# Side-chain edits to a minibinder against a Chloroflexota DUF4325 protein

A tyrosine projects from a loop at one end of the binding site on the target, a DUF4325 domain-containing protein from Chloroflexota. From there the site runs across valine-rich loops and a serine–proline helix start to a helix bearing lysine and arginine. The binder has 70 residues and engages it with two helices. Each effect reported here rests on computed structures and their predicted interfaces, and nothing is measured.

Target sequence, possibly one domain of the protein: MNRIQLAEQIGKYCVTVQDGQRVYAQIYPLLKAAQPVQLDFAGVQVVASPFLNVAVGRLLRDFDSETLNKLLKFENLAVGFKPILRRVIENAKRYYADPKYREAVEAVITKREEDFDAD

Starting binder: MKKRKFSEEEIEVLRELVEILRDQIIEFREIFKKYRSSGDPDLPEKLFEHYEMFRFTYQQLKSILESEEQ

Folding the sequences together gives this model.
């Protein structure tokens, strides 16, 4: 059983992209090898979307939601943060499963950058 | 004179991105409010850079959307 104790590895705040990358890098090879993983939030006081987008949302690039539901479990996540997790997963599913949506997102980002830099 | 030219599909995506960013900004503000009195400097510092980037991006995209919808 691969239990990841986030408070011990990250601390009481799971909120940054950088910390999300550490967790993603740790669990991705385990999931690729079809090994179950538990993310244990005991002792974590705050969870925010920048962390979850990278640690969990990015997994939907390479794993479908059925596989992740089977292999990846969330333990001791405070009820107030569950809506954030749900939103992260829903957004990631659309982004990675819908090439037309993904292309439009990237076009909007590109046109915004061109306008910003044109000055 | 330069005009921003977005397709109808791109305008719909822009609306969605503005709403997503708005929700993230609200999330950050609730976190700051809830834990402001804790006296823990690590929480505000860790989140502040992300918050400022999202707030700036939200303002840019929202301004573009308002211009396109008028």
């Amino acid at each position: 059983m691969n239990r990841i104790q986030l408070a011990e590895q990250i601390g009481k705040y799971c909120v940054t992209v950088q910390d999300g990358q550490r967790v993603y890098a740790q669990i991705y090879p385990l999931l690729k090898a079809a090994q179950p993983v538990q993310l244990d939030f005991a002792g974590v006081q705050v969870v925010a979307s920048p962390f979850l987008n990278v640690a969990v949302g990015r997994l939907l690039r390479d794993f479908d939601s059925e596989t992740l539901n089977k292999l990846l479990k969330f333990e001791n996540l405070a009820v107030g943060f569950k809506p954030i997790l749900r939103r992260v997963i829903e957004n990631a599913k659309r982004y990675y499963a819908d090439p037309k949506y993904r292309e439009a997102v990237e076009a909007v980002i590109t046109k915004r950058e061109e306008d910003f830099d044109a000055d | 004179m330069k005009k921003r030219k977005f397709s109808e599909e791109e305008i719909e995506v822009l609306r969605e991105l503005v709403e997503i960013l708005r929700d993230q900004i609200i999330e950050f503000r609730e976190i700051f409010k809830k834990y402001r009195s804790s006296g823990d400097p690590d929480l505000p510092e860790k989140l502040f850079e992300h918050y400022e980037m999202f707030r700036f991006t939200y303002q840019q995209l929202k301004s573009i959307l308002e211009s396109e919808e008028q």

All edits are to the binder. Each design is built from and compared with the incumbent, the best design up to that point.

## The amino-terminal contacts

Design 1 changes phenylalanine 6 to lysine and glutamine 24 to glutamate, for a large predicted loss. Binder Phe6, in the opening loop, rests against target Val108 and Lys111, while Gln24 in helix 1 grazes target Ser49 and Asn53. The variant cannot be placed reliably, so its contacts are unknown. Trading a greasy ring for a positive charge beside a lysine is one plausible cause.

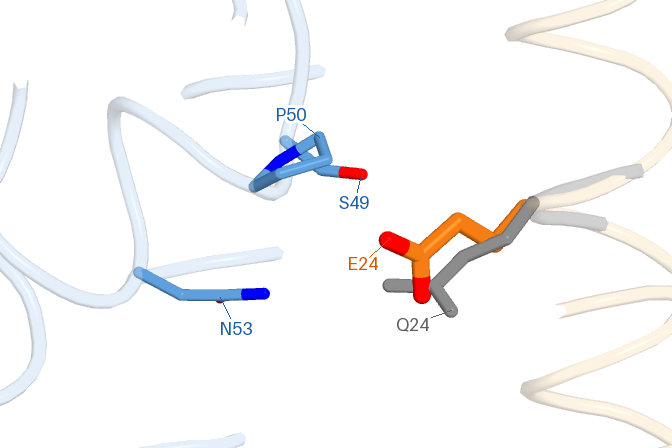
Glutamine 24 to glutamate, overlaid on the earlier pose near target Ser49, Pro50 and Asn53, with the old side chain gray, the new one orange and target residues blue. Each close-up shows one of several predicted models, with close polar atoms joined by dashes; some don't hold up in repeat predictions, and the text doesn't count them.

In design 2, glutamate 10 to glutamine and aspartate 42 to glutamate bring a predicted gain, and both are kept. Position 10 in helix 1 gives up a salt bridge to target Lys111 and lies against Ala104 instead, while position 42 in helix 2 stays against target Tyr13. Binder Lys46 acquires a hydrogen bond to the Tyr13 backbone, and binder Lys5 loses its backbone bond to Lys111. That salt bridge appears dispensable, although neither edit can be credited alone.

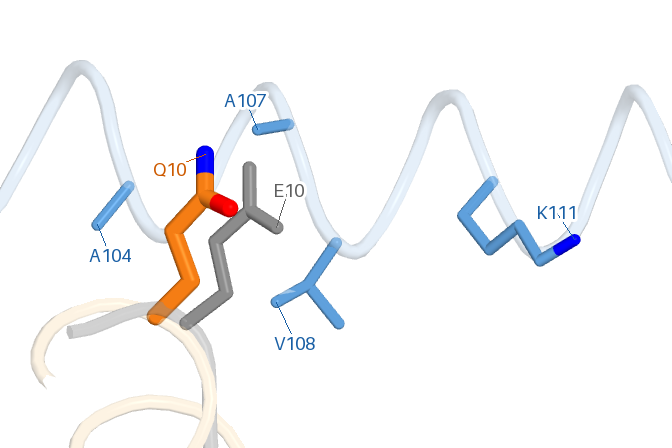
Glutamate 10 to glutamine, with target Ala104, Ala107, Val108 and Lys111.

## Helix 1 and the connecting loop

Design 3 combines leucine 14 to alanine, glutamate 16 to aspartate, isoleucine 31 to leucine and aspartate 40 to proline. The predicted loss is large, with no dependable pose. Along the incumbent's helix 1, Leu14 covers target Val108, Glu16 pairs with Arg94 and Ile31 meets Val46. Asp40, in the loop between the binder's helices, forms a salt bridge with target Lys12 and both touches and hydrogen-bonds to Tyr13. Proline can supply neither polar interaction, but the shortened side chains at 14 and 16 could also contribute.

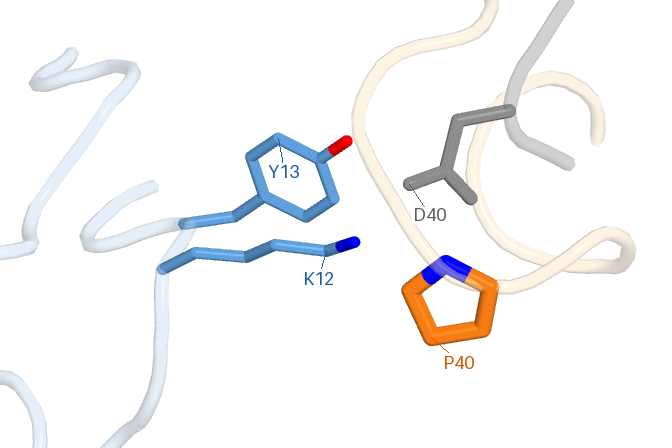
Aspartate 40 to proline, overlaid on the earlier pose beside target Lys12 and Tyr13.

Design 4, valine 13 to alanine with aspartate 40 to proline, gives a large predicted loss. Binder Val13 in helix 1 sits against target Tyr101, Ala104 and Val105. Alanine offers less surface there and proline again removes the loop's carboxylate, but the unresolved pose cannot tell these effects apart.

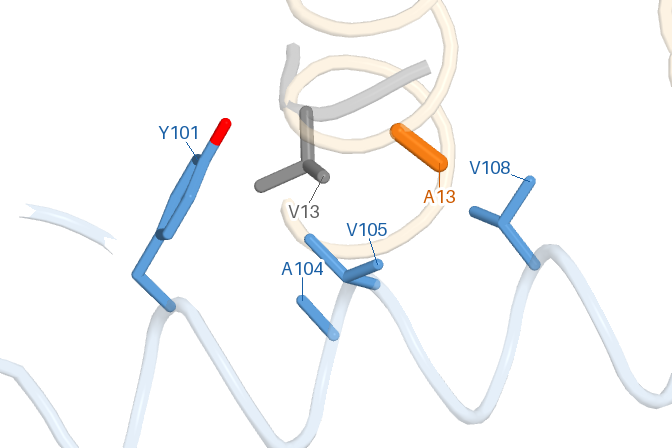
Valine 13 to alanine, overlaid on the earlier pose with target Tyr101, Ala104, Val105 and Val108.

Design 5 takes glutamate 16 to leucine and glutamate 27 to leucine. A large predicted loss follows, and placement becomes uncertain. Binder Glu27, in helix 1, hydrogen-bonds to both the side chain and backbone of target Ser49, touches Ile84 and pairs with Arg87. A carboxylate suits the exposed backbone amides at the start of a helix, where Ser49 lies. Leucine can reproduce neither these bonds nor the bridge from binder Glu16 to target Arg94.

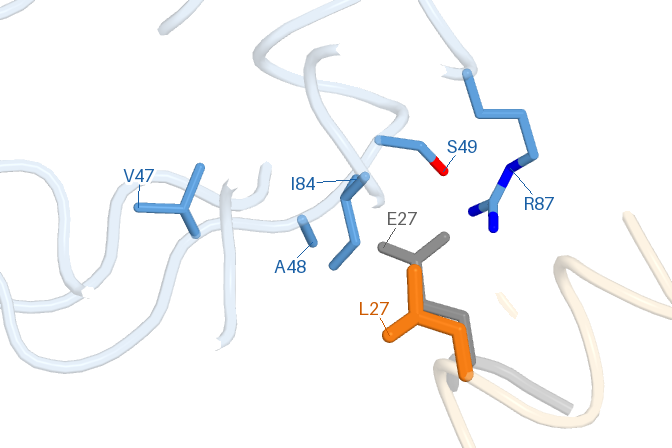
Glutamate 27 to leucine, overlaid on the earlier pose with target Val47, Ala48, Ser49, Ile84 and Arg87.

For design 6, aspartate 40 to proline and isoleucine 64 to leucine, the predicted loss is large. Binder Ile64, late in helix 2, lies along target Arg112, and leucine preserves its size and hydrophobicity. No convincing pose emerges, but the mildness of that swap points suspicion at the proline, which also restricts the loop's backbone.

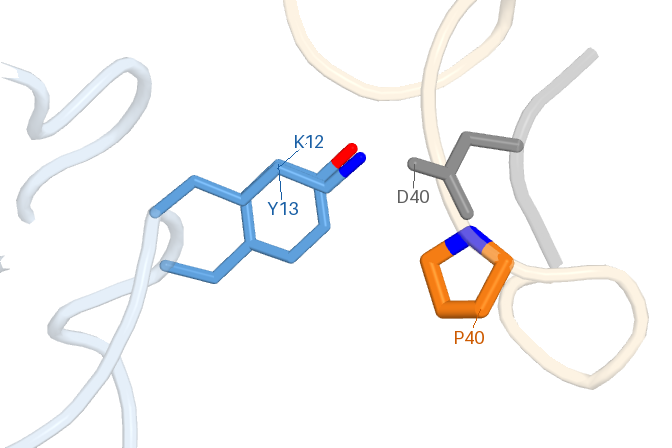
Aspartate 40 to proline, superposed on the earlier pose next to target Lys12 and Tyr13.

Design 7 pairs valine 13 to alanine with aspartate 40 to serine, producing a large predicted loss and no settled pose. Binder position 13 again offers less bulk toward target Tyr101. Serine can hydrogen-bond and lacks proline's rigidity, but has no charge to offer target Lys12. The shared losses at position 40 suggest a need for the carboxylate, though it is never edited alone.

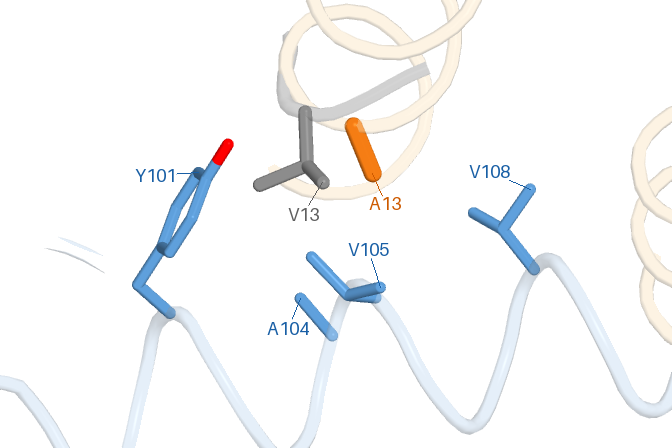
Valine 13 to alanine, superposed on the earlier pose near target Tyr101, Ala104, Val105 and Val108.

## The arginine contacts and their hydrophobic neighbors

In design 8, glutamate 42 to lysine and glutamine 60 to isoleucine incur a large predicted loss. In the incumbent's helix 2, Glu42 touches target Tyr13, and Gln60 hydrogen-bonds to Arg112 while lying against it and Phe116. Isoleucine cannot make that bond, and lysine brings positive charge toward the loop holding target Lys12. Either might explain why the pose becomes unreliable.

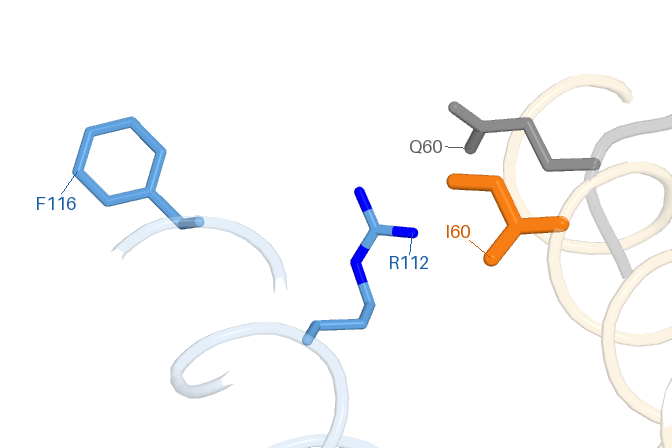
Glutamine 60 to isoleucine, with target Arg112 and Phe116.

Design 9 introduces glutamate 16 to serine and proline 44 to leucine, at a large predicted loss. Serine lacks the reach and charge for the salt bridge to target Arg94. Binder Pro44, early in helix 2, has no persistent target contact, though replacing it could alter the binder's own shape. The variant's position on the target is left undefined.

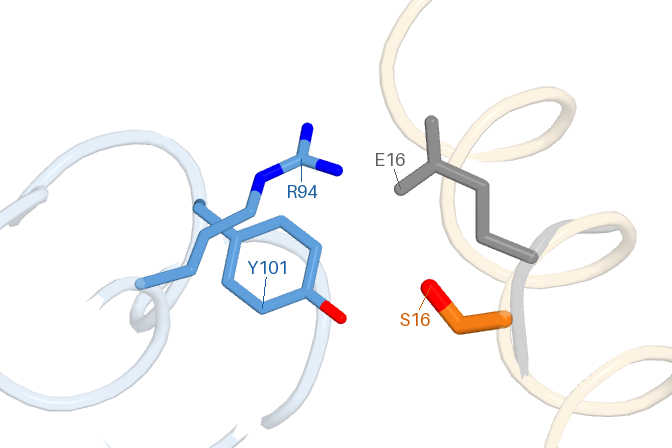
Glutamate 16 to serine, overlaid on the earlier pose with target Arg94 and Tyr101.

With leucine 17 to lysine and glutamate 27 to histidine, design 10 registers a large predicted loss. Binder Leu17 in helix 1 covers target Val105 and Val108, an unfavorable setting for a charge. Histidine at 27 lacks the negative charge that complements target Arg87 and the Ser49 backbone. No trustworthy pose is available to show which matters more.

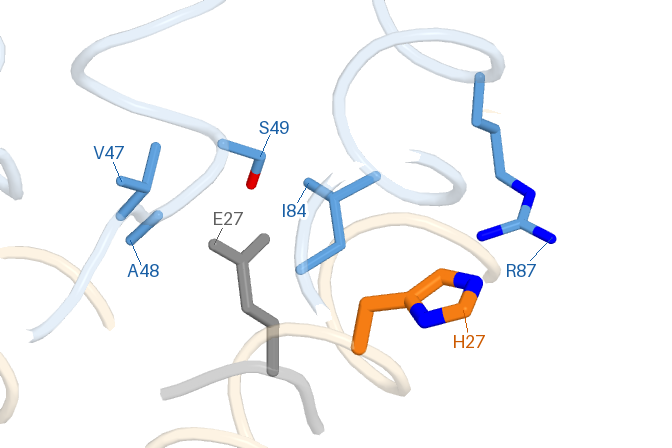
Glutamate 27 to histidine, with target Val47, Ala48, Ser49, Ile84 and Arg87.

Design 11 edits leucine 14 to glutamine and phenylalanine 28 to alanine, and the result is a large predicted loss. In the incumbent's helix 1, Leu14 meets target Val108 and the Phe28 ring lies on target Pro50. One edit adds polarity and the other removes the ring, so lost hydrophobic contact is a likely reason that no firm pose is found.

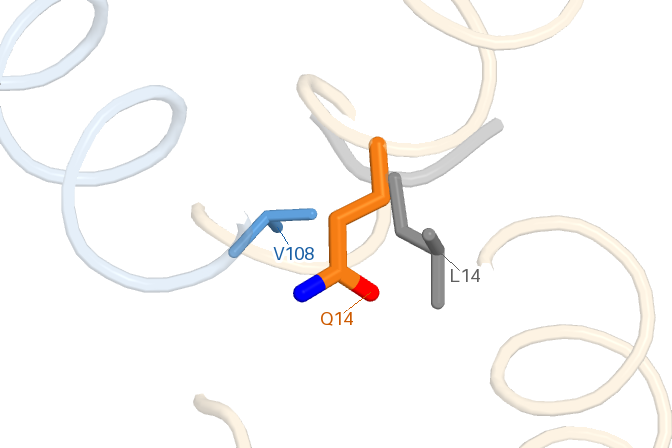
Leucine 14 to glutamine, beside target Val108.

Design 12, isoleucine 20 to histidine and leucine 43 to isoleucine, shows a large predicted loss and uncertain placement. Binder Ile20 in helix 1 only brushes target Asn91 and Tyr101, whereas Leu43 in helix 2 nestles among target Tyr13, Val15 and Val46. Branching nearer the backbone may spoil that fit, or histidine may be too polar for its surroundings.

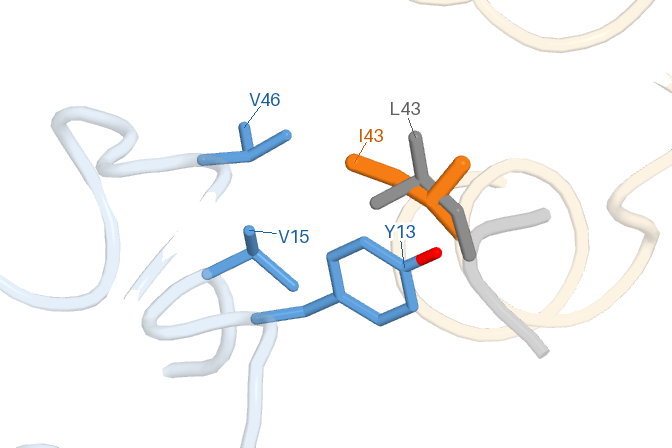
Leucine 43 to isoleucine, with target Tyr13, Val15 and Val46.

## The central patch and its flanks

Design 13 changes glutamine 24 to tyrosine and phenylalanine 56 to lysine, yielding a predicted gain, and becomes the incumbent. Binder Gln24, which by now hydrogen-bonds to target Ser49, gives way to a ring lying against Ser49 and Arg87. Phe56 in helix 2 only skims target Phe116, and its replacement makes no lasting contact. Binder Phe6 and Asp23 also reach target Ala107 and Arg87, respectively. The broader surface at 24 is a reasonable, though unisolated, explanation.

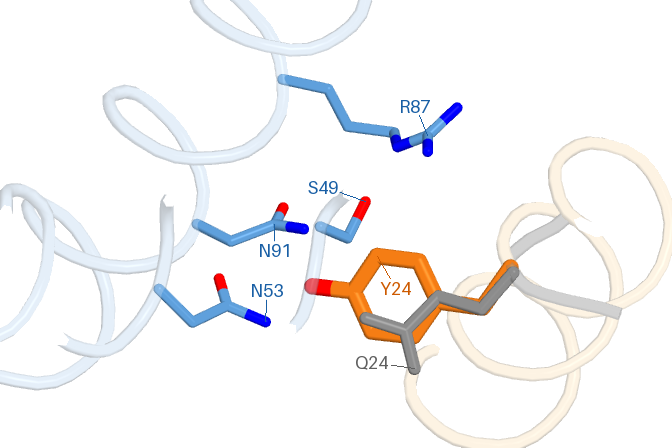
Glutamine 24 to tyrosine, with target Ser49, Asn53, Arg87 and Asn91.

Design 14 combines phenylalanine 28 to tyrosine, isoleucine 31 to leucine, threonine 57 to alanine and glutamine 60 to aspartate. These give a predicted gain and all carry forward. Binder Tyr28 retains target Pro50, adds Ala48 and hydrogen-bonds to the Val15 backbone, as its new hydroxyl allows. Asp60 turns the hydrogen bond with target Arg112 into a salt bridge. Leu31 still meets target Val46, and Ala57 in helix 2 drops a marginal contact with Arg112.

Helix 1 contacts also shift: binder Glu9 pairs with target Lys100 and Leu14 reaches Ala104, while Val13 leaves Val105, Leu17 leaves Val108 and Asp23 leaves Arg87. The new polar interactions plausibly help, but their shares are unknown.

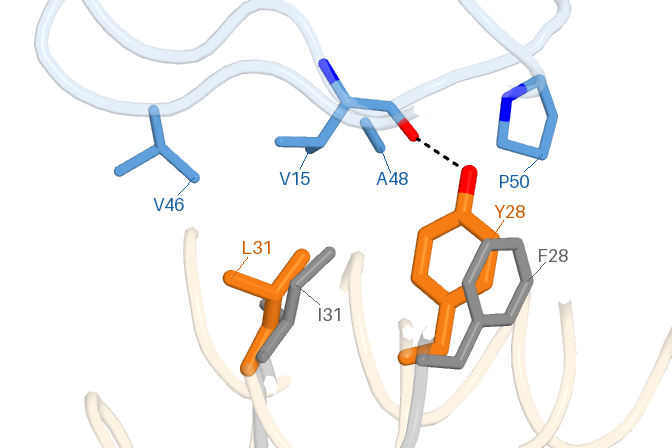
Phenylalanine 28 to tyrosine and isoleucine 31 to leucine, with target Val15, Val46, Ala48 and Pro50.

In design 15, valine 13 to alanine and serine 67 to alanine deliver a predicted gain, and both are retained. Binder Ala13 keeps target Tyr101 but loses Ala104, and position 67 in helix 2 has no stable target contact before or after. Binder Glu9 loses its bridge to target Lys100, and Tyr24 leaves Ser49. These contacts do not explain the gain. Tolerance of Ala13 here does point further toward position 40 in designs 4 and 7, although the surrounding sequence has changed.

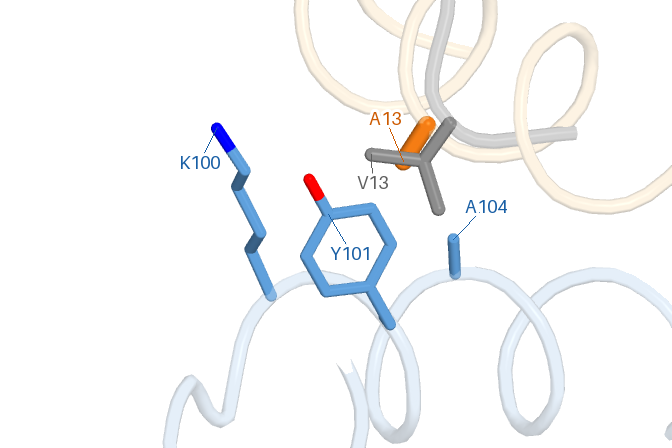
Valine 13 to alanine, with target Lys100, Tyr101 and Ala104.

## The loops around target Val15

Design 16 takes tyrosine 35 to glutamine and leucine 43 to methionine, for a large predicted loss. Binder Tyr35, late in helix 1, leans on target Val46, and Leu43 on target Tyr13 and Val15. Both replacements are more flexible, and glutamine offers little nonpolar surface. A looser fit against these loops may be why no reliable pose results.

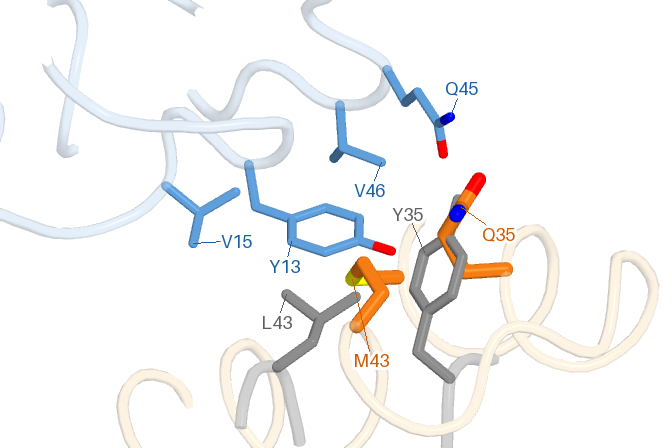
Leucine 43 to methionine and tyrosine 35 to glutamine, with target Tyr13, Val15, Gln45 and Val46.

Design 17, glutamate 9 to leucine and histidine 50 to serine, returns a predicted loss and is set aside. Binder His50 in helix 2 lies against target Thr16 and Val17 and hydrogen-bonds to Gln18 and the Val17 backbone. Serine keeps only the Gln18 bond. Leu9 in helix 1 extends its contact from target Lys100 to Tyr101 and Ala104. Binder Ala13 gains target Ala104 and Val105, and Leu17 gains Val105, but Phe6 loses Ala107, Leu14 loses Ala104 and Tyr28 loses Ala48. The added packing seems not to compensate for the missing histidine ring.

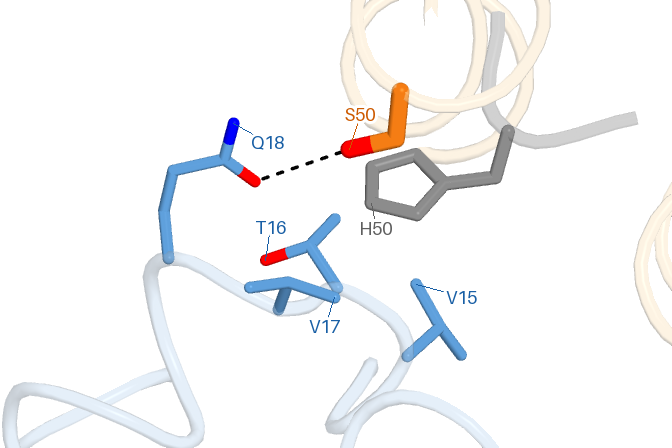
Histidine 50 to serine, with target Val15, Thr16, Val17 and Gln18.

## What the target favors

The best overall is design 15, which carries the edits of designs 2, 13, 14 and 15. It shows a large predicted gain over the start and a confidently modelled interface.

Final binder: MKKRKFSEEQIEALRELVEILRDYIIEYRELFKKYRSSGDPELPEKLFEHYEMFRKAYQDLKSILEAEEQ

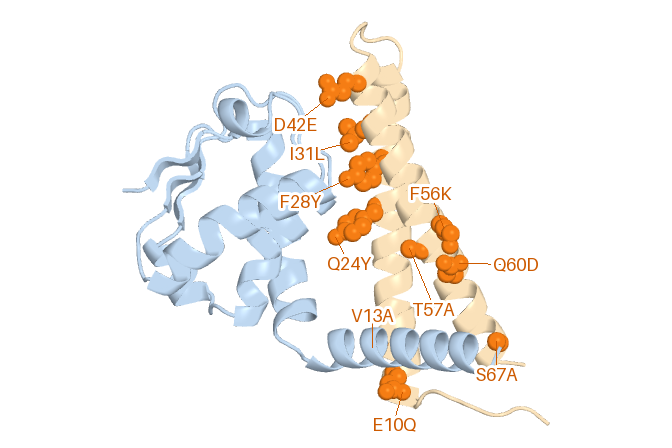
The final complex, with the target pale blue, the binder pale orange and side chains that differ from the start as orange spheres.

Because edits always come in groups, preferences at single positions remain inferences. The predictions favor acidic binder side chains at four places: Glu16 against target Arg94, Glu27 at Ser49, Asp40 at the Tyr13 loop and Asp60 against Arg112. In the middle they favor rings, with binder Tyr24 and Tyr28 against target Pro50, Tyr28 also bonding to the Val15 backbone, and His50 gripping target Thr16 to Gln18.

Hydrophobic contacts flank this center. Binder Phe6, Leu14 and Leu17 cover the target helix from Tyr101 to Lys111, where alanine suffices at binder position 13. Binder Tyr35 and Leu43 cover target Val46, Tyr13 and Val15.

The predictions argue against replacing the acids at binder positions 16, 27 and 40, putting charged or polar groups at 6, 14 and 17, removing the rings at 28, 35 and 50, or reshaping Leu43.